Engineer: A protein surface that mixes charged, polar and greasy side chains poses a chemical problem: a binder must cover the greasy parts while compensating each polar group for the water it loses. Here that surface belongs to the solute-binding protein family 3/N-terminal domain-containing protein from Blastopirellula marina.

The target sequence, possibly a single domain, is: MILCWGCEFPRDPHGTADRVRGHVLRVGMTQQAPWAVEQNGERSGFEVELVQKLAAEQQAKIVWQAGNESELVKRLERGELDLAIGGFVRPTPWEGRVALTRSWGDAAGLEHVFLVPPGENRWLLLLDRWLAAHAEEIRQWNDRKGV

The starting nanobody is: QVQLQESGGGLVQAGGSLRLSCAASGGISSILAMAWFRQAPGKAREFAAGIYWGSGDTDYEDSVKGRFTISRDNAKNTMYLQMNSLKPEDTAVYYCAARPLSTLFGGFRAEAFDYWGKGTQVTVSS

A model of the two together, with the target as the first chain:
Amino acid sequence: MILCWGCEFPRDPHGTADRVRGHVLRVGMTQQAPWAVEQNGERSGFEVELVQKLAAEQQAKIVWQAGNESELVKRLERGELDLAIGGFVRPTPWEGRVALTRSWGDAAGLEHVFLVPPGENRWLLLLDRWLAAHAEEIRQWNDRKGV
Amino acid sequence: QVQLQESGGGLVQAGGSLRLSCAASGGISSILAMAWFRQAPGKAREFAAGIYWGSGDTDYEDSVKGRFTISRDNAKNTMYLQMNSLKPEDTAVYYCAARPLSTLFGGFRAEAFDYWGKGTQVTVSS
């Protein structure tokens, strides 16, 4: 048995934050109007637009993968996705298996999150800071949608 | 300041094809998306086709799906609209538009676009 005095939590085993910049953002998507919708190969929705803006700021191309919640969670655990979207809210049964971003509220008072690969702490921090920086834009959009 | 220049419009018979181009200059590095809007005589300007500049993801108005193809050449900062199987109802002034990275949410709604070209006329005769 190896004892590690002063050991910290495992660092970003996949290096997601560094890898995505200037390269590819792999995004899982489940259908949930008005947050994420795919029709005839075309994607739309509030969370899709957030991801498009994030990817543009990271200078990253997006590879989309559709799936149900459990399929997306498995791919996140395997390091096959960088992010999953589609109207996920907390509390969620997935919280013990994947990381969650900070939440934002919608007009109905639900706390929305994105799902993130476990252990990618710099990636999660980047996403949380990004969501915080856009919190007012998100609030304004949610208010208009309620009309 | 971003400037947009459309070209490739003209007169074509129904069933024909045209390819529109939109060259972008000045500050283009901060573009989130580009799109084609069109305005028929006596009608409001409407979305036709759009593309997210980074991801390459596209969207189309229902009446043009399968007939129009939007694309981009990042090296030339140019967006294209390939218009096939043209119909008389496609007759309109076609506007190139760009949505800056700094805009609020809006997808491909006209209100989200800050930069507009002068437009190019497309006329489809029967």

Analyst: Every structure and every effect on binding here comes from computation rather than measurement. Each design is compared with the parent sequence, meaning the best one so far. Residues are numbered sequentially along each chain, not by an antibody scheme.

Engineer: Should I expect S102T with T103L, in CDR3, to leave binding intact or change it?

Analyst: Change it for the worse, by prediction. In the parent sequence, Ser102 has no lasting contact, while Thr103 makes a backbone hydrogen bond with target Lys53. The new design cannot be placed reliably on the target, so contacts do not explain the loss.

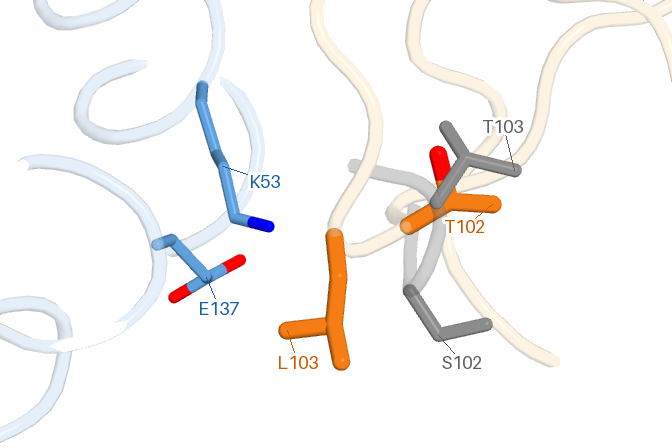
T103L and S102T near target Lys53 and Glu137, with old side chains gray, new ones orange and target residues blue. Throughout, dashed lines are the polar contacts of just the one model drawn; a bond that most other predictions lack is treated as absent in the text.

Engineer: After Y52L, in CDR2, is the binder predicted to attach better?

Analyst: No, far less well. Binder Tyr52 rests against target Gln52, and with leucine no dependable pose emerges. A flat ring may cover the glutamine in a way that a shorter, branched chain cannot.

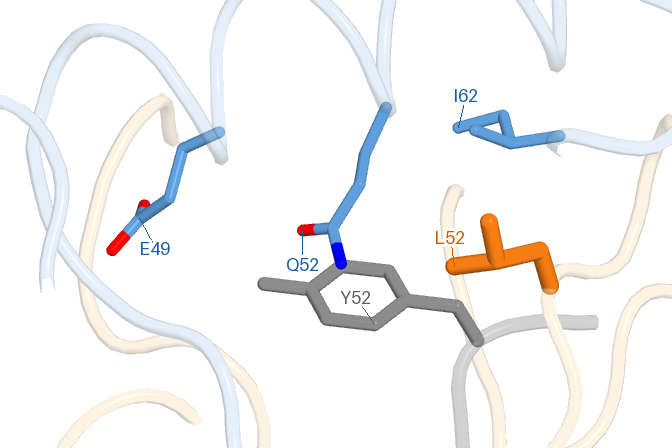
Y52L beside target Glu49, Gln52 and Ile62.

Engineer: Is the design with D59P and G106V a worse binder than the parent sequence?

Analyst: Yes, it is predicted to bind far worse. Binder Asp59 sits near the like charge of target Glu42, and binder Gly106 makes a backbone hydrogen bond with target Glu49. The new pose is uncertain. Both replacements restrict the backbone, which could outweigh any relief from repulsion.

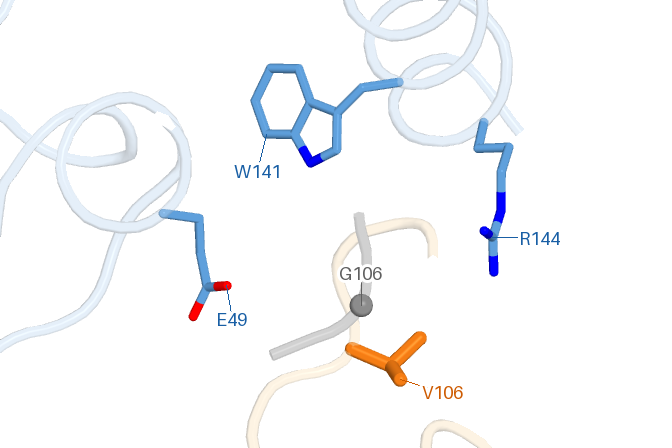
G106V with target Glu49, Trp141 and Arg144.

Engineer: Should L32E, in CDR1, preserve binding or alter it?

Analyst: Alter it, much for the worse in the prediction. Binder Leu32 only grazes target Gln52, Lys53 and Ala56, yet glutamate leaves no convincing complex. Partly burying a charge may cost more than the nearby lysine can repay.

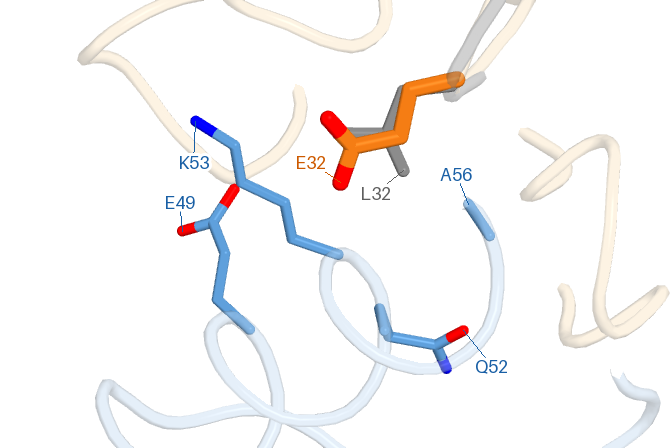
L32E laid onto the parent pose, near target Glu49, Gln52, Lys53 and Ala56.

Engineer: Can you say whether Y52F with S102G makes the binder attach better?

Analyst: It is expected to attach far less well, and its placement is unresolved. Phenylalanine keeps the ring that meets target Gln52 but drops the hydroxyl, while glycine may loosen CDR3 at a position with no steady contact. Either could be responsible.

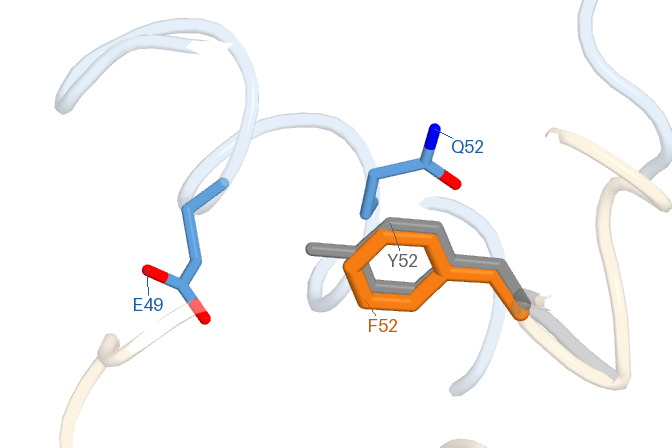
Y52F laid onto the parent pose, beside target Glu49 and Gln52.

Engineer: Is the binder worse after G54E and F105Y?

Analyst: No, it is predicted to bind far better. In CDR2, Gly54 only brushes target Ala60 and Lys61, whereas Glu54 lies against Ala56, Gln59 and Ala60. In CDR3, Tyr105 keeps phenylalanine's contacts with target Phe46, Glu49 and Trp141, gives up Leu50 and Ile138, adds Gly45, and meets Glu137 through a backbone hydrogen bond.

Elsewhere, binder Leu101 now meets target Lys53 and binder Leu104 reaches target Gln140, although binder Arg99 comes near the like charge of that lysine. Broader packing plausibly explains the gain, but neither replacement can be credited alone. This design becomes the parent sequence.

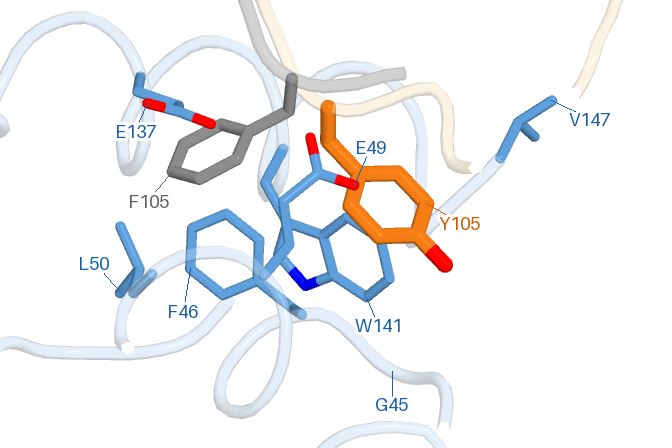
F105Y among target Gly45, Phe46, Glu49, Leu50, Glu137 and Trp141.

Engineer: Should I expect E54W to leave binding intact or change it?

Analyst: Change it, with a large predicted improvement. Binder Trp54 lies against target Ala56 and Gln59, as the glutamate does, but no longer against Ala60. The gain therefore seems to come from the kind of contact: a broad, uncharged ring should suit an alanine methyl and a glutamine side chain better than a carboxylate does. Trp54 joins Tyr105 in the parent sequence.

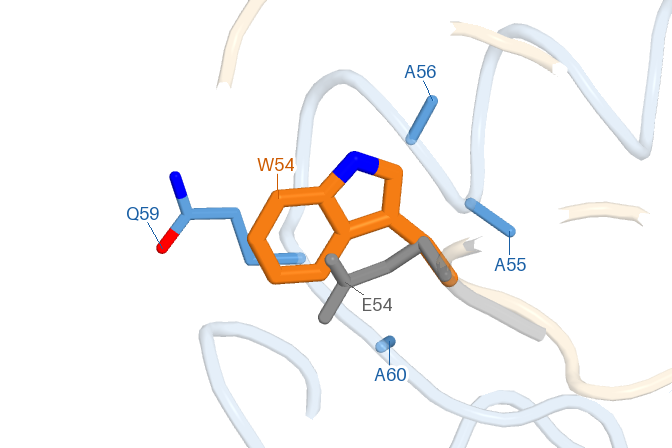
E54W beside target Ala55, Ala56, Gln59 and Ala60.

Engineer: With Y52K and Y105V, does the binder attach better than before?

Analyst: No, computed binding is far weaker, with no trustworthy pose. The design removes both the ring against target Gln52 and the ring against target Phe46 and Trp141. A flexible cation and a small branched residue probably cannot supply those surfaces.

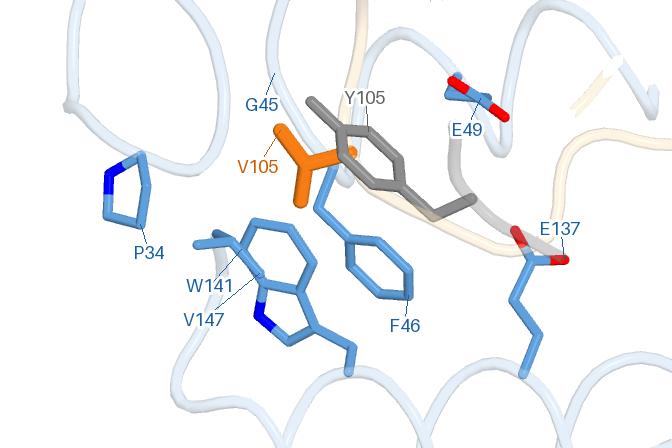
Y105V laid onto the parent pose, among target Gly45, Phe46, Glu49, Glu137 and Trp141.

Engineer: Do L32Y and W54G make a worse binder than the parent sequence?

Analyst: Yes, far worse by prediction. In the parent sequence, Leu32 now sits against target Gln52 and Lys53, and Trp54 covers target Ala56 and Gln59. Tyrosine may crowd the first spot while glycine empties the second, though the design has no reliable pose to confirm this.

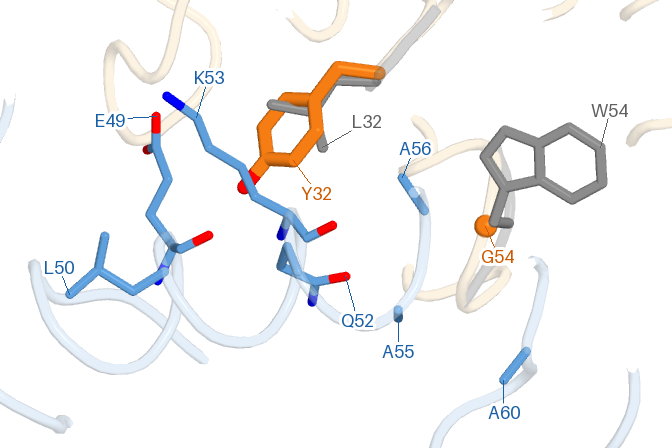
L32Y and W54G laid onto the parent pose, near target Gln52, Lys53, Ala56 and Ala60.

Engineer: Would R99N with Y105W leave binding as it is?

Analyst: No, predicted binding falls sharply. Binder Arg99, in CDR3, forms a salt bridge with target Glu49, whereas Asn99 finds no steady partner. Of the tyrosine's contacts, Trp105 keeps only target Glu49, and binder Gly107 loses its backbone hydrogen bond to that glutamate. The loop's grip appears to loosen, but the two effects cannot be separated.

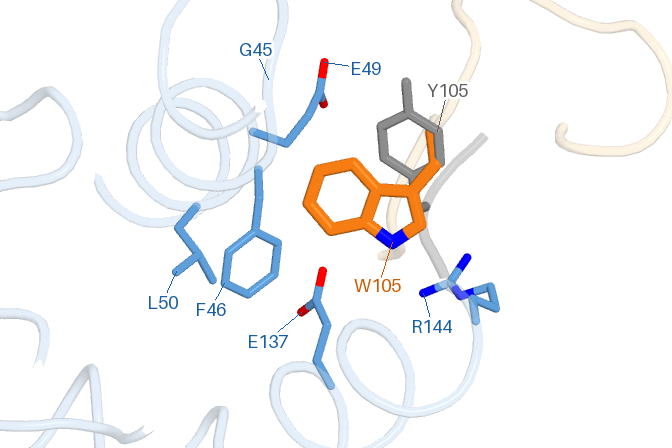
Y105W with the parent laid onto the new pose, near target Phe46, Glu49, Leu50 and Glu137.

Engineer: Does the binder attach better after D59S and R99A?

Analyst: No, it is modelled to attach far less well. Binder Ser59 turns the like-charge encounter with target Glu42 into a hydrogen bond, but Ala99 gives up the salt bridge to target Glu49. The pose shifts, breaking the framework Lys65 salt bridge to target Glu42 and the Leu101 contact with target Lys53. One locally attractive bond seems too little to offset these losses.

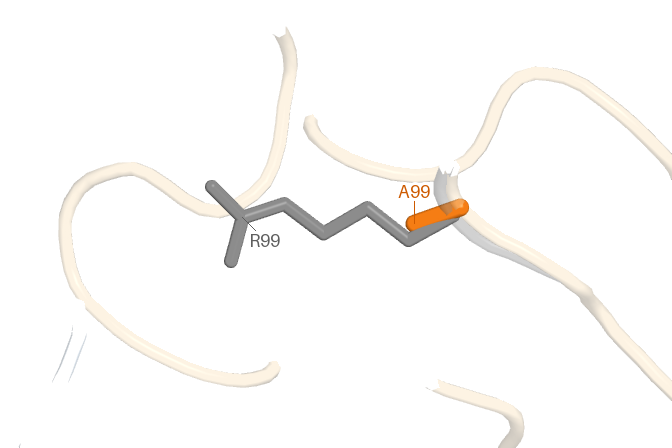
R99A with the parent laid onto the new pose and no target residue close enough to draw.

Engineer: Is the design carrying D57N and R99S a worse binder?

Analyst: Yes, far worse in the prediction, and its position is uncertain. Binder Asp57, in CDR2, forms a salt bridge with target Arg43 and hydrogen bonds with target Gln52 and Trp64. Neutralizing both it and Arg99 removes the charged partners of target Arg43 and Glu49, a likely reason for the loss.

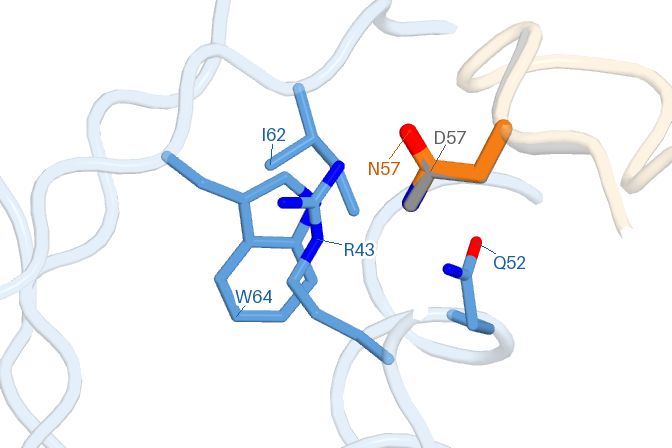
D57N laid onto the parent pose, beside target Arg43, Gln52, Ile62 and Trp64.

Engineer: On the present parent sequence, should I expect Y52L to preserve binding or change it?

Analyst: Expect a large change for the worse. Without the binder's ring against target Gln52, there is again no credible pose. Trp54 and Tyr105 apparently do not make Tyr52 dispensable.

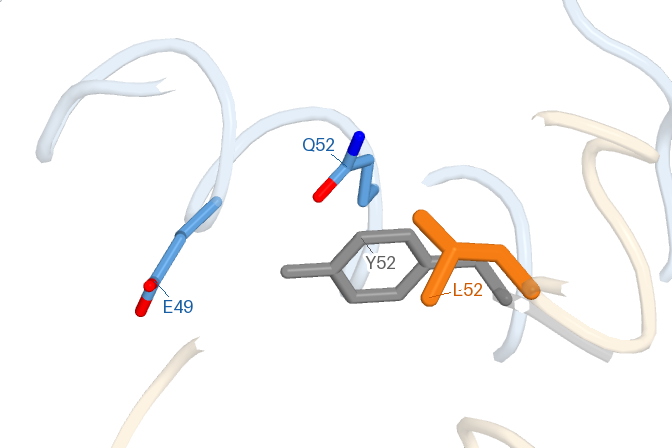
Y52L near target Glu49 and Gln52.

Engineer: Can you say whether L101S with Y105K improves attachment?

Analyst: Predicted attachment is far poorer. Binder Leu101 leans on target Lys53, and Tyr105 fits against target Phe46 and Trp141. Serine and lysine probably lose much of that nonpolar packing. No clear pose emerges, so nothing shows the new lysine pairing with the target's nearby glutamates.

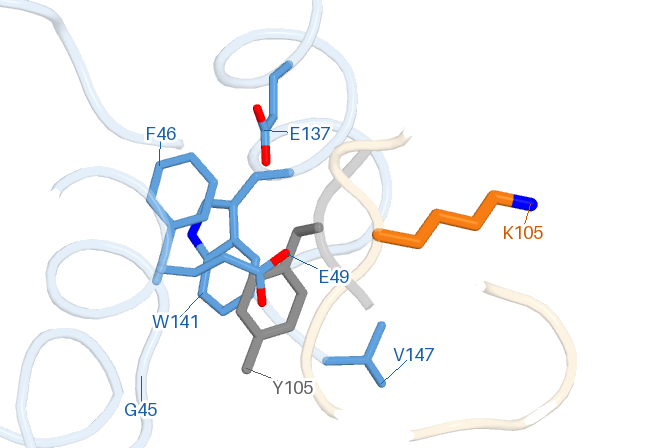
Y105K laid onto the parent pose, among target Phe46, Glu49, Glu137 and Trp141.

Engineer: Is the binder worse with L32F and S55N?

Analyst: Yes, it is computed to bind far worse, without a settled placement. Binder Ser55, in CDR2, hydrogen bonds to target Gln52 and touches Ile62, while binder Leu32 adjoins the same glutamine. Enlarging both side chains may crowd it.

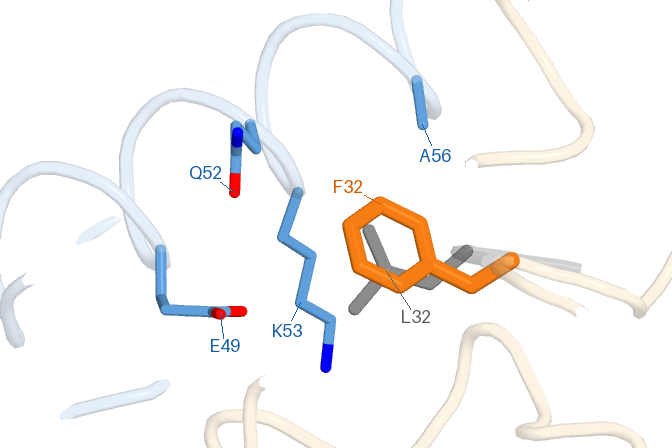
L32F near target Glu49, Gln52, Lys53 and Ala56.

Engineer: Should D57V leave binding intact or change it?

Analyst: Change it, with a large predicted loss. Binder Val57 merely rests on target Gln52. Gone are aspartate's salt bridge to target Arg43, its hydrogen bonds to Gln52 and Trp64, and its packing against that tryptophan. Binder Tyr105 also loses touch with target Gly45. Similar bulk seems no substitute for the carboxylate.

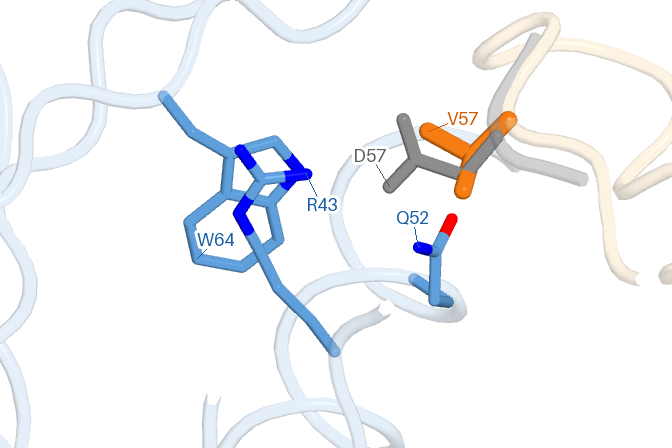
D57V beside target Arg43, Gln52 and Trp64.

Engineer: With L32F alone, does the binder attach better?

Analyst: No, it is predicted to attach less well. Binder Phe32 keeps leucine's contacts with target Gln52 and Lys53 and adds Glu49, so the contacts do not explain the decline. It is milder than with S55N included, which suggests that the asparagine does harm of its own in that pair.

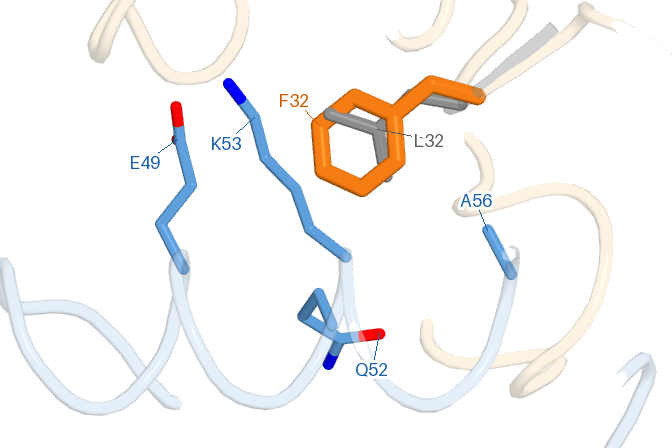
L32F with target Glu49, Gln52, Lys53 and Ala56.

Engineer: Is the S55E design a worse binder than the parent sequence?

Analyst: Yes, predicted binding is far worse. The binder's small serine bonds to target Gln52 while tucked against Ile62, and glutamate yields no dependable pose. A longer, charged side chain probably fits poorly there.

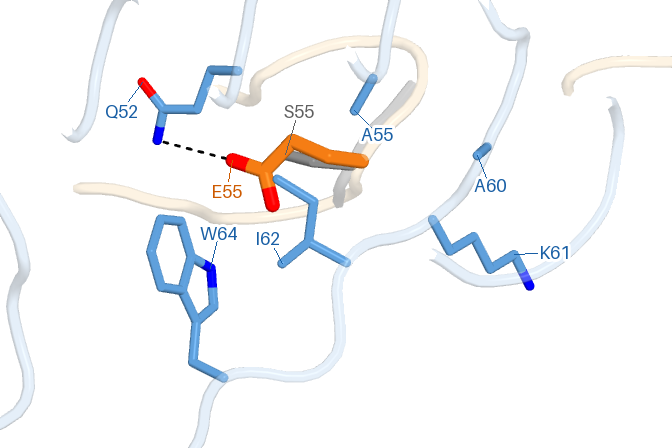
S55E among target Gln52, Ala55, Ala60, Lys61, Ile62 and Trp64.

Engineer: Which design is best overall?

Analyst: The one that differs from the start by G54W and F105Y. It is predicted to bind far better than the starting nanobody, and its interface is modelled with confidence.

Its sequence is: QVQLQESGGGLVQAGGSLRLSCAASGGISSILAMAWFRQAPGKAREFAAGIYWWSGDTDYEDSVKGRFTISRDNAKNTMYLQMNSLKPEDTAVYYCAARPLSTLYGGFRAEAFDYWGKGTQVTVSS

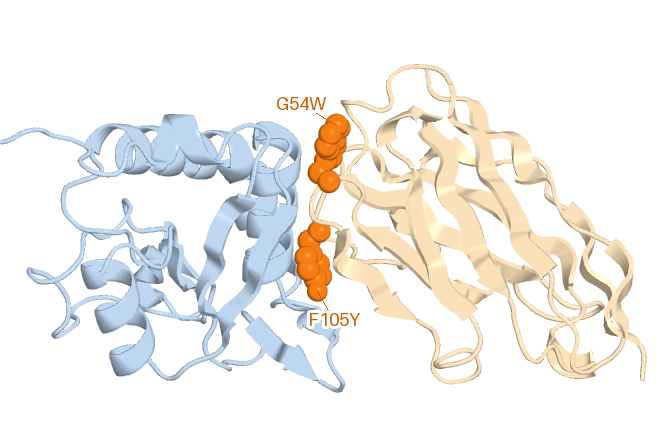
The whole final complex, with the target pale blue, the binder pale orange and the G54W and F105Y side chains as orange spheres.

Engineer: What does this target want from a binder?

Analyst: The predictions favor aromatic packing around a closely matched polar center. On the binder, that means tryptophan at 54 over target Ala56 and Gln59, tyrosine at 52 against target Gln52, and tyrosine at 105 beside target Phe46 and Trp141. Single replacements support Trp54 and Tyr52, whereas position 105 only ever changes alongside another.

They also favor complementary charges, with binder Asp57 facing target Arg43 and binder Arg99 facing target Glu49, though the case for Arg99 rests on paired replacements. Around target Gln52, the preferred binder residues are a small hydrogen-bonding serine at 55 and a moderately sized leucine at 32. The best design also keeps Gly106 and Gly107, whose backbones bond to target Glu49.

The predictions argue against acids at binder positions 32 and 55, rings at 32, leucine at 52, and giving up the salt bridges at 57 and 99. An added contact does not by itself improve predicted binding, so each replacement needs judging by what it disturbs as well as by what it touches.